The target is an AMP-activated protein kinase glycogen-binding domain-containing protein from Planctomycetota.

Target sequence, possibly a single domain: MAMKIEEISEPIRVLADCTGGKVTPVRFRWGPRTYVIDAVNGQWTDRSGDTYALHYSVQVGDETYYIHFAAGDVQWWLDRVVLEG

Starting antibody Fv, each chain numbered sequentially: VH: QVQLVESGGGVVRPGRSLRLSCAASGFTFSDYSMNWVRQAPGKGLEWVAYIDTDGSKKYYRDSVKGRFTISRDDSKNTLYLQMNSLRTEDTAVYYCARGVDFMTVDGEFAVLLDVWGLGTTVTVSS VL: DIVMTQSPLSLSVTPGEPASISCRSSQSVQDSDGYSFLDWYLQKPGHSPQLLIYLNFTRASGVPDRFSGSGSGTEYTLKISRVEAEDVGVYYCMQSAQYPPTFGQGTKLEIK

Predicted complex (target, then binder):
């Protein structure tokens, strides 16, 4: 059974937990729907030129969403969704 | 075992002072904002004061502003509430509560009280 | 200050039956992104409050799925699909969308 990946590249609005000085996404809104993040599966920082991005792979139900914060734009993005087939 | 245990309550006359303490265990105290919430006898819950993780932001309900001071000592895992010029309307059970702070890129801020202590009773009567 | 008004203030429920508690705010408790900063707490007799539901509809750890929250803007509802004896106590809604955080006056739930 193959995983299905949908490339999205759309802005989203993220609510984050600020415990311990960390930025941990707990929800995001994409269009009219609110997505509740069950777990952060991974995170990493990507540096490009004089800016950086904080990347997260997050679990929402049976699906994995890849989101990132682009520091230069002060903007969160939904990059892609991995669906179970 | 995340736990919060308040102490320092008692019976005092109006105009006197009390200092409440809240001992925290089972979590990294310095990572969390902390709150005091009170409950007058037979009444509902009333938020009293907030302190953020590094103590740089402190907020108080208007009725206690200038009389109460919230503080924290992270080396002792302890939250404090100094209560001066006590009034009869300050009579309540006082709870400490651990805060989880949420924010957005617009800087909007909200607090969730995810762990509550056992409470300590303050009675102010003449 | 945002005034939180709960109804009913008291209810008596036969075990196994549903219960519904509403909470209305004097102003919207949604932020500019549409997130509702509305939480529910339960205070069981003789105990301190405990978190049940946060951010409108997310259950706190260990809270049974018979508890659910919903609502938007100024009107929010806590539902219990099948009331059990352990659900007895006083339920409070709280907003933290605006300083200062404020609670509703409480709803006492009893078993018939």
């Amino acid at each position: 059974m193959a995983m299905k990946i949908e490339e999205i590249s759309e802005p989203i609005r993220v609510l984050a937990d600020c415990t311990g000085g960390k930025v941990t996404p707990v929800r995001f809104r994409w269009g009219p729907r609110t997505y509740v993040i069950d777990a952060v599966n991974g995170q990493w920082t990507d540096r490009s030129g004089d800016t950086y991005a904080l990347h997260y792979s997050v679990q929402v139900g049976d699906e994995t969403y890849y989101i990132h914060f682009a520091a230069g734009d002060v903007q969160w993005w939904l990059d892609r969704v991995v669906l179970e087939g | 075992q995340v736990q919060l245990v308040e102490s320092g309550g008692g019976v005092v006359r109006p105009g006197r002072s009390l200092r409440l303490s809240c001992a925290a265990s089972g979590f990294t105290f310095s990572d969390y904002s902390m709150n005091w919430v009170r409950q007058a006898p037979g009444k509902g819950l009333e938020w009293v004061a907030y302190i953020d993780t590094d103590g740089s932001k402190k907020y108080y309900r208007d009725s206690v502003k200038g009389r109460f001071t919230i503080s924290r000592d992270d080396s002792k895992n302890t939250l404090y509430l100094q209560m001066n010029s006590l009034r009869t309307e300050d009579t309540a059970v006082y709870y400490c509560a651990r805060g989880v702070d949420f924010m957005t890129v617009d800087g909007e801020f909200a607090v969730l009280l995810d762990v509550w202590g056992l409470g300590t009773t303050v009675t102010v009567s003449s | 200050d945002i005034v939180m008004t709960q109804s009913p203030l008291s209810l008596s429920v036969t075990p196994g039956e549903p219960a519904s508690i509403s909470c209305r705010s004097s102003q919207s408790v949604q932020d500019s992104d549409g997130y509702s900063f509305l939480d529910w707490y339960l205070q069981k007799p003789g105990h301190s409050p405990q978190l049940l539901i946060y951010l409108n509809f997310t259950r706190a750890s260990g809270v049974p799925d018979r508890f659910s929250g919903s609502g938007s803007g100024t009107e929010y509802t806590l539902k219990i699909s099948r009331v059990e004896a352990e659900d007895v106590g006083v339920y409070y809604c709280m907003q933290s969308a605006q300083y200062p955080p404020t609670f509703g006056q409480g709803t006492k739930l009893e078993i018939k």

All structures and binding effects here come from computation rather than experiment.

What follows from VH p.Asp31Ala/p.Tyr32Gln with VL p.Ser32Glu? VH Asp31 makes a backbone hydrogen bond with target Gly20, VH Tyr32 rests on target Thr19, and VL Ser32 has no steady partner.

Computed binding drops sharply, so the start remains the working design. The variant cannot be placed reliably on the target. Losing the tyrosine ring may contribute, but the edits cannot be separated.

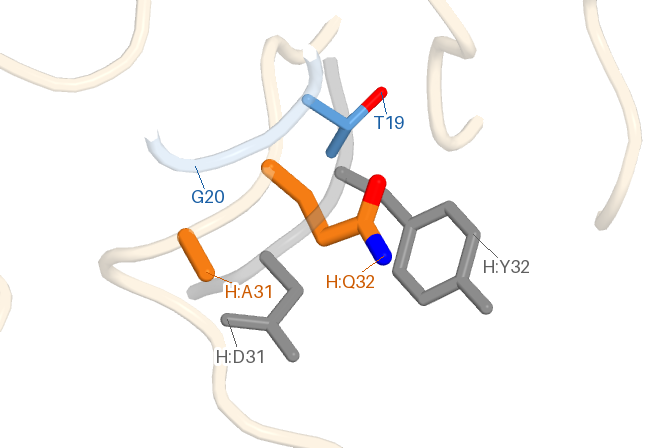
VH p.Asp31Ala/p.Tyr32Gln beside target Thr19 and Gly20, with old side chains gray, new ones orange and target residues blue. Only one of the repeated predictions is pictured each time, with dashes for its possible hydrogen bonds; the text goes by what most predictions agree on, which may be fewer bonds.

How does VH p.Met103Lys with VL p.Tyr35Phe/p.Thr58Ser fare? VH Met103 pairs backbones with target Ala16 and touches Cys18. VL Tyr35 lies against target Leu15 and Arg27 to Arg29, hydrogen-bonding to the Arg13 and Arg29 backbone, while VL Thr58 bonds to target Arg27.

The predicted effect is positive, and this becomes the working design. VH Lys103 and VL Ser58 preserve the old contacts. VL Phe35 gives up the hydrogen bonds but adds packing against target Arg13, Val14 and Thr34, suggesting that the ring settles better without its hydroxyl.

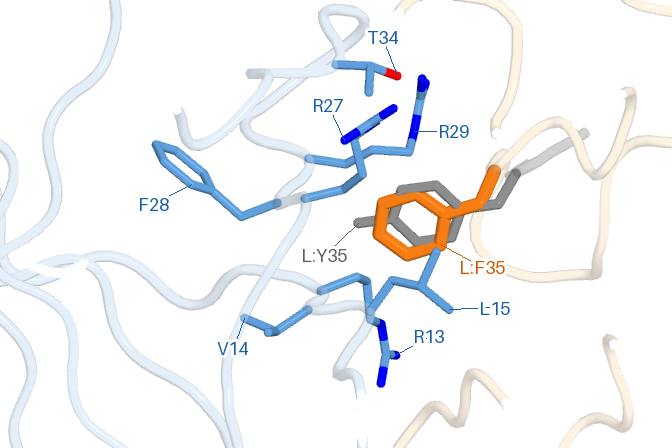
VL p.Tyr35Phe among target Arg13 to Leu15, Arg27 to Arg29 and Thr34.

What does VH p.Tyr32Thr/p.Thr104Pro/p.Val105Leu do? The tyrosine touches target Thr19, the threonine Leu15, and the valine Phe69 and Val74.

This variant is expected to be a much weaker binder, and no dependable complex emerges. Proline may distort CDR-H3, or leucine may crowd the valine's site.

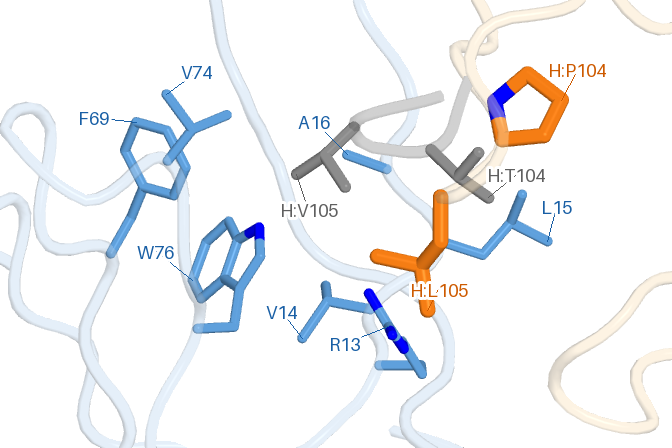
VH p.Thr104Pro/p.Val105Leu overlaid on the working design's pose, near target Leu15, Phe69 and Val74.

What about VH p.Val105Ala with VL p.Phe35Val/p.Phe37Leu? VH Val105 meets target Phe69 and Val74, and both VL rings touch target Leu15, with Phe35 also spanning the surrounding strands.

The calculation strongly disfavors it and finds no trustworthy arrangement. Every side chain shrinks, so hydrophobic packing probably suffers.

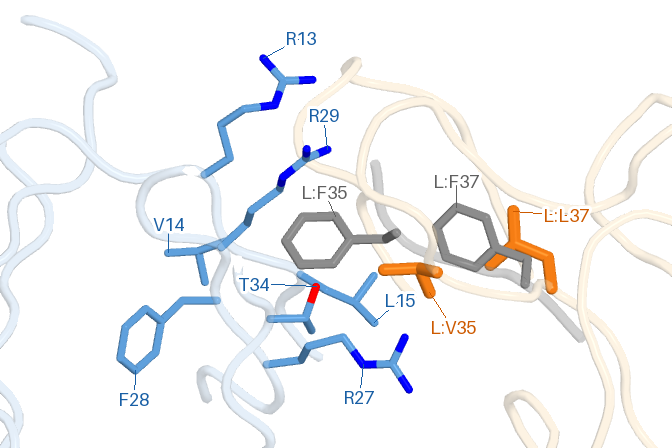
VL p.Phe35Val/p.Phe37Leu near target Leu15 and Arg27 to Arg29.

Which way does VH p.Lys103Phe with VL p.Asp33Tyr go? The lysine contacts target Ala16 and Cys18, and the aspartate forms a salt bridge with target Arg13.

Computed binding goes down. VH Phe103 keeps the same contacts, and VL Tyr33 still touches target Arg13 but cannot pair with its charge, a likely cost.

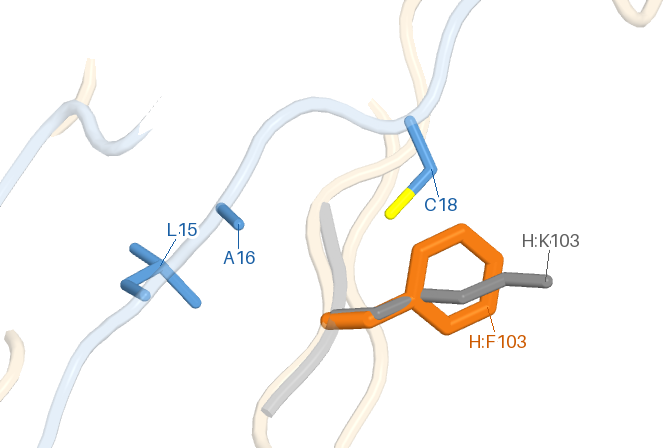
VH p.Lys103Phe beside target Leu15, Ala16 and Cys18.

What comes of VH p.Asp101Val with VL p.Phe57Ser? The aspartate now only grazes target Ala16 to Cys18, and the phenylalanine leans on target Val36.

The pair is predicted to boost binding and joins the working design. VH Val101 remains marginal, and VL Ser57 merely brushes target Arg27 and Val36, so the contacts do not explain the gain.

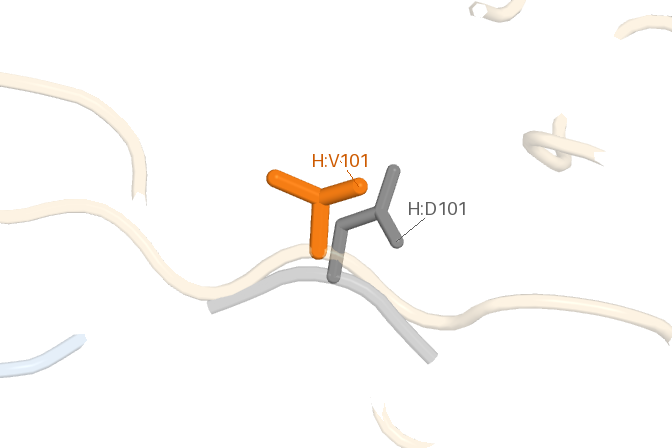
VH p.Asp101Val, with no target residue near enough to draw.

How does VL p.Phe35Gln/p.Phe37Leu/p.Leu55Glu compare? All three old residues touch target Leu15, and VL Phe35 and Leu55 also meet target Arg27.

The predicted effect is strongly negative, with no reliable placement. Polar glutamine and charged glutamate are probably poor neighbors for the target's hydrophobic leucine.

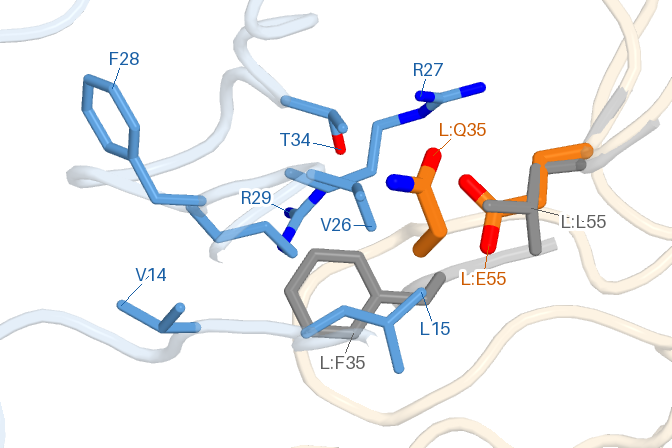
VL p.Phe35Gln/p.Leu55Glu overlaid on the working design's pose, near target Leu15 and Val26 to Arg29.

What happens with VH p.Tyr32Asn/p.Asp106Glu and VL p.Gly34Leu? VH Tyr32 touches target Thr19, VH Asp106 pairs with target Arg13, and VL Gly34 skims target Arg29 and Thr34.

Computed binding falls steeply, and the complex becomes uncertain. Glutamate keeps the charge but may be too long; the missing ring or added leucine bulk could equally matter.

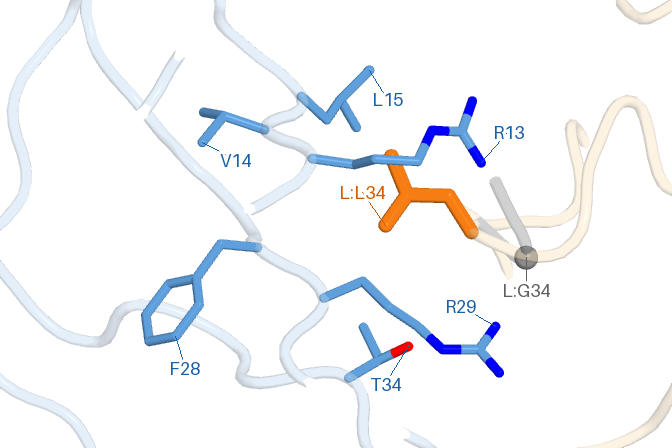
VL p.Gly34Leu near target Arg13, Arg29 and Thr34.

And VH p.Tyr32Asp with VL p.Phe35Thr? The tyrosine rests on target Thr19, while the phenylalanine covers the target strands around Leu15 and Phe28.

A far weaker binder is expected, with no credible pose to inspect. Small polar side chains presumably cannot replace the broad surfaces of these rings.

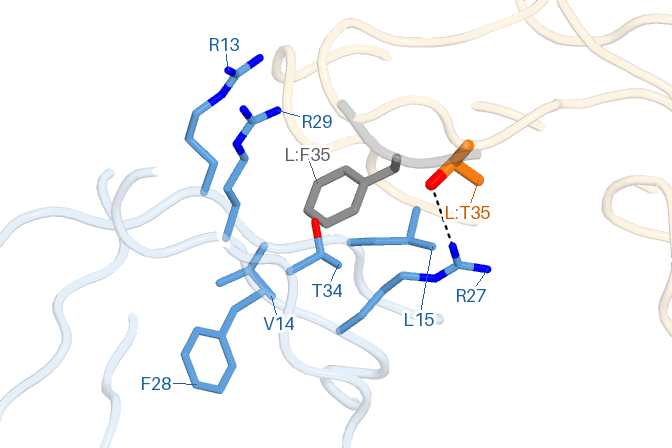
VL p.Phe35Thr among target Leu15, Phe28 and their neighbors.

Where does VH p.Tyr32Gln/p.Val101Arg with VL p.Leu55Gln lead? The tyrosine contacts target Thr19, the valine grazes Ala16 to Cys18, and the leucine sits against Leu15 and Arg27.

These edits are predicted to diminish binding greatly, leaving the geometry unresolved. Lost packing at VH 32 and VL 55 is plausible, and arginine may also be hard to accommodate.

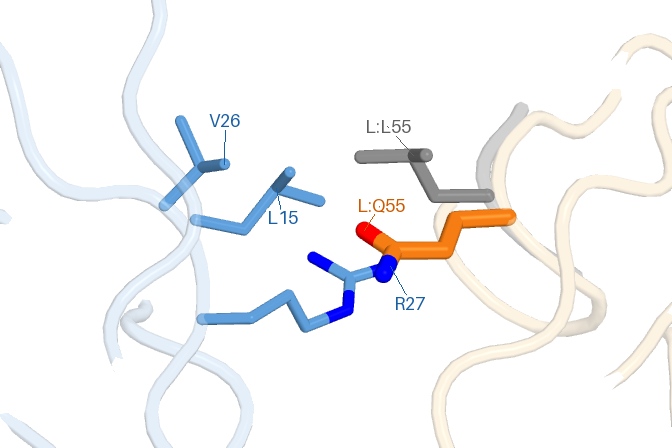
VL p.Leu55Gln overlaid on the working design's pose, beside target Leu15, Val26 and Arg27.

What is the effect of VH p.Asp31Gln with VL p.Asp33Tyr/p.Tyr54Phe? VH Asp31 touches target Gly20, VL Asp33 pairs with target Arg13, and framework VL Tyr54 just reaches target Arg27.

The variant is disfavored by the calculation. The new residues keep those neighbors, but target Arg13 loses its salt bridges to both VL 33 and VH Asp106, again suggesting that it needs acidic partners.

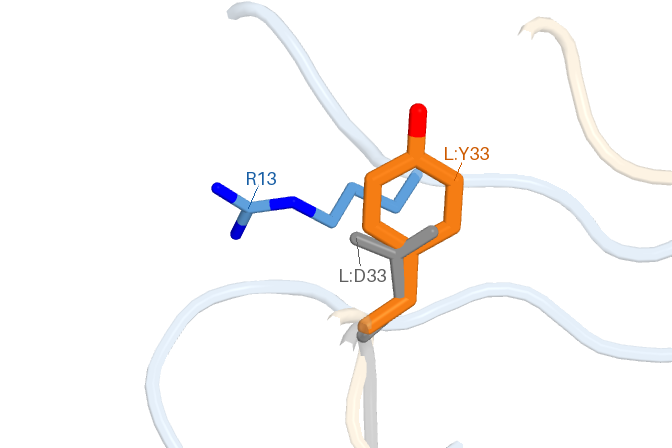
VL p.Asp33Tyr beside target Arg13.

How about VH p.Lys103Met/p.Glu108Asp with VL p.Gly34Asp? The lysine contacts target Ala16 and Cys18, the glutamate has no steady partner, and the glycine skims target Arg29 and Thr34.

Computed binding goes far down. VH Met103 keeps the contacts, VL Asp34 gains a salt bridge with target Arg29, and VH Val101 adds backbone hydrogen bonds. However, VH Phe102, Thr104 and Val105 lose target Val26, Leu15 and Val74, respectively, so looser CDR-H3 packing may outweigh the gains.

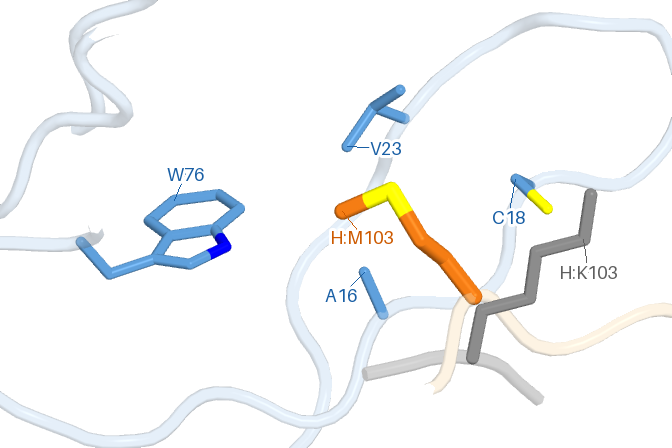
VH p.Lys103Met near target Ala16, Cys18, Val23 and Trp76.

What results from VH p.Lys103Val with VL p.Phe35Trp/p.Tyr54Ile? The lysine meets target Ala16 and Cys18, the phenylalanine covers the target strands around Leu15, and the tyrosine brushes target Arg27.

The calculation heavily disfavors this variant. VH Val103 adds packing on target Ala16, and VL Ile54 and Ser57 hydrogen-bond to target Arg27. Yet target Arg13 loses VL 35 and VH Asp106, while target Leu15 loses VH Thr104 and VL Leu55. The larger ring may push these partners apart.

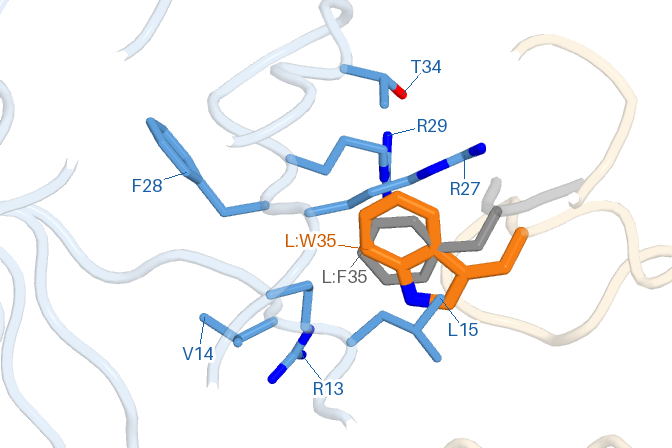
VL p.Phe35Trp among target Arg13 to Leu15 and Arg27 to Arg29.

What does VL p.Ser32Lys/p.Gly34Asp/p.Ala97Phe do? The serine and alanine have no steady target contact, and the glycine lightly touches target Arg29 and Thr34.

Computed binding goes up, and all three edits enter the working design. VL Asp34 forms a salt bridge with target Arg29, VH Phe109 reaches target Leu15, and VL Phe97 makes no steady contact. The gains may offset VL Lys32 lying near the like-charged target Arg13, which VL Phe35 no longer packs against.

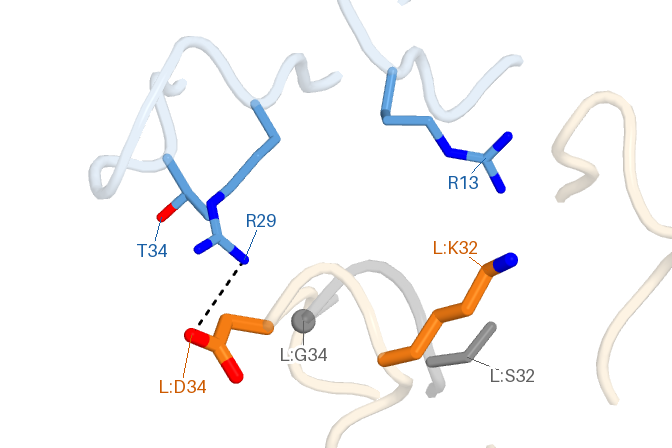
VL p.Ser32Lys/p.Gly34Asp near target Arg13, Arg29 and Thr34.

How does VH p.Val101Asp/p.Lys103Gln with VL p.Asp34Gly fare? The valine grazes target Ala16 to Cys18, the lysine contacts Ala16 and Cys18, and the aspartate pairs with Arg29.

The predicted effect is negative. Both VH positions keep their contacts, and new backbone hydrogen bonds reach target Gly20 and Thr34. These apparently cannot compensate for losing the bridge to target Arg29 and VH Phe109's packing on target Leu15.

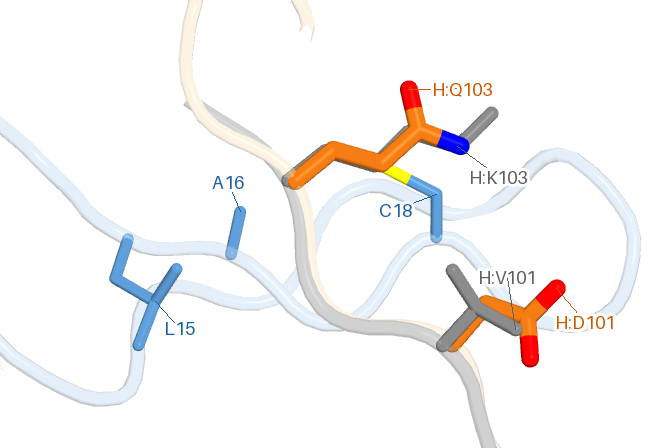
VH p.Val101Asp/p.Lys103Gln beside target Leu15, Ala16 and Cys18.

What about VH p.Phe102Leu/p.Asp106Ser with VL p.Ser58Arg? VH Phe102 covers target Leu15, Asp17 and Val26, VH Asp106 pairs with target Arg13, and VL Ser58 hydrogen-bonds to target Arg27.

Binding is predicted to diminish severely, and no convincing complex forms. Likely causes include the lost ring, the lost acid and repulsion between the new arginine and target Arg27.

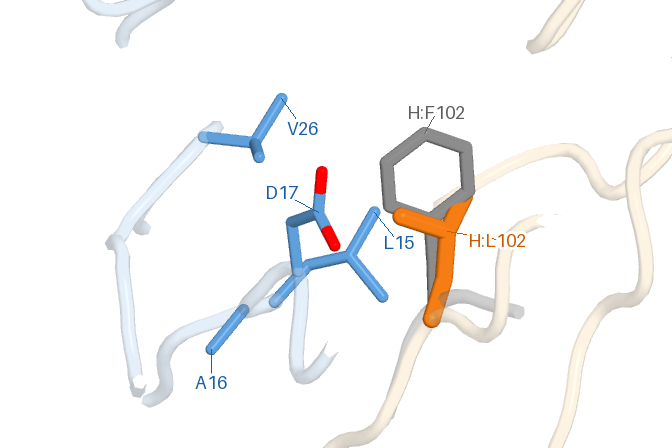
VH p.Phe102Leu near target Leu15 to Asp17 and Val26.

Which way does VH p.Lys103Met with VL p.Lys32Ser/p.Asp34Gly go? VH Lys103 contacts target Ala16 and Cys18, VL Lys32 lies near target Arg13, and VL Asp34 pairs with target Arg29.

This is expected to be a weaker binder. VH Met103 keeps the contacts, and VL Ser32 and Asp33 gain backbone hydrogen bonds to target Arg29 and Thr34, respectively. The lost salt bridge may matter more than the relieved repulsion.

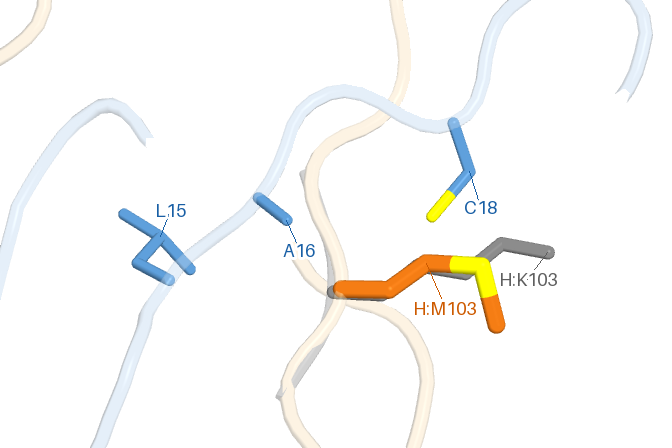
VH p.Lys103Met beside target Leu15, Ala16 and Cys18.

The best design carries VH p.Asp101Val/p.Met103Lys and VL p.Ser32Lys/p.Gly34Asp/p.Tyr35Phe/p.Phe57Ser/p.Thr58Ser/p.Ala97Phe. It is predicted to bind far better than the start, with a confidently modelled interface.

Its sequence: VH: QVQLVESGGGVVRPGRSLRLSCAASGFTFSDYSMNWVRQAPGKGLEWVAYIDTDGSKKYYRDSVKGRFTISRDDSKNTLYLQMNSLRTEDTAVYYCARGVVFKTVDGEFAVLLDVWGLGTTVTVSS VL: DIVMTQSPLSLSVTPGEPASISCRSSQSVQDKDDFSFLDWYLQKPGHSPQLLIYLNSSRASGVPDRFSGSGSGTEYTLKISRVEAEDVGVYYCMQSFQYPPTFGQGTKLEIK

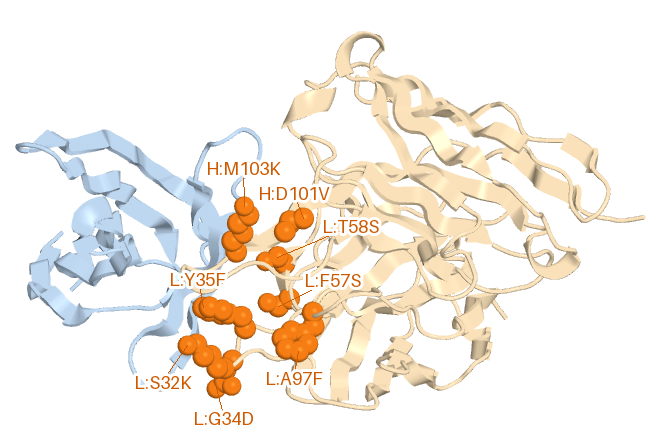
The whole final complex, with the target pale blue, the binder pale orange and side chains that differ from the start as orange spheres.

Since edits always came in groups, preferences at single positions are inferences. The predictions favor hydrophobic cover around target Leu15 from VL Phe35, Phe37 and Leu55 and VH Phe102 and Phe109. They also favor aspartates facing the target's arginines: VL 33 and VH 106 for Arg13, and VL 34 for Arg29, provided CDR-H3 stays packed. Lysine is preferred at VH 103, although every residue tried keeps the backbone bond to target Ala16. VH Tyr32 on target Thr19, VH Val105 on target Val74 and a small hydroxyl side chain at VL 58 for target Arg27 complete the interface.

The calculations argue against shrinking or enlarging VL Phe35, making VL 55 polar, removing the rings at VH 32 and 102, or depriving target Arg13 of its aspartates.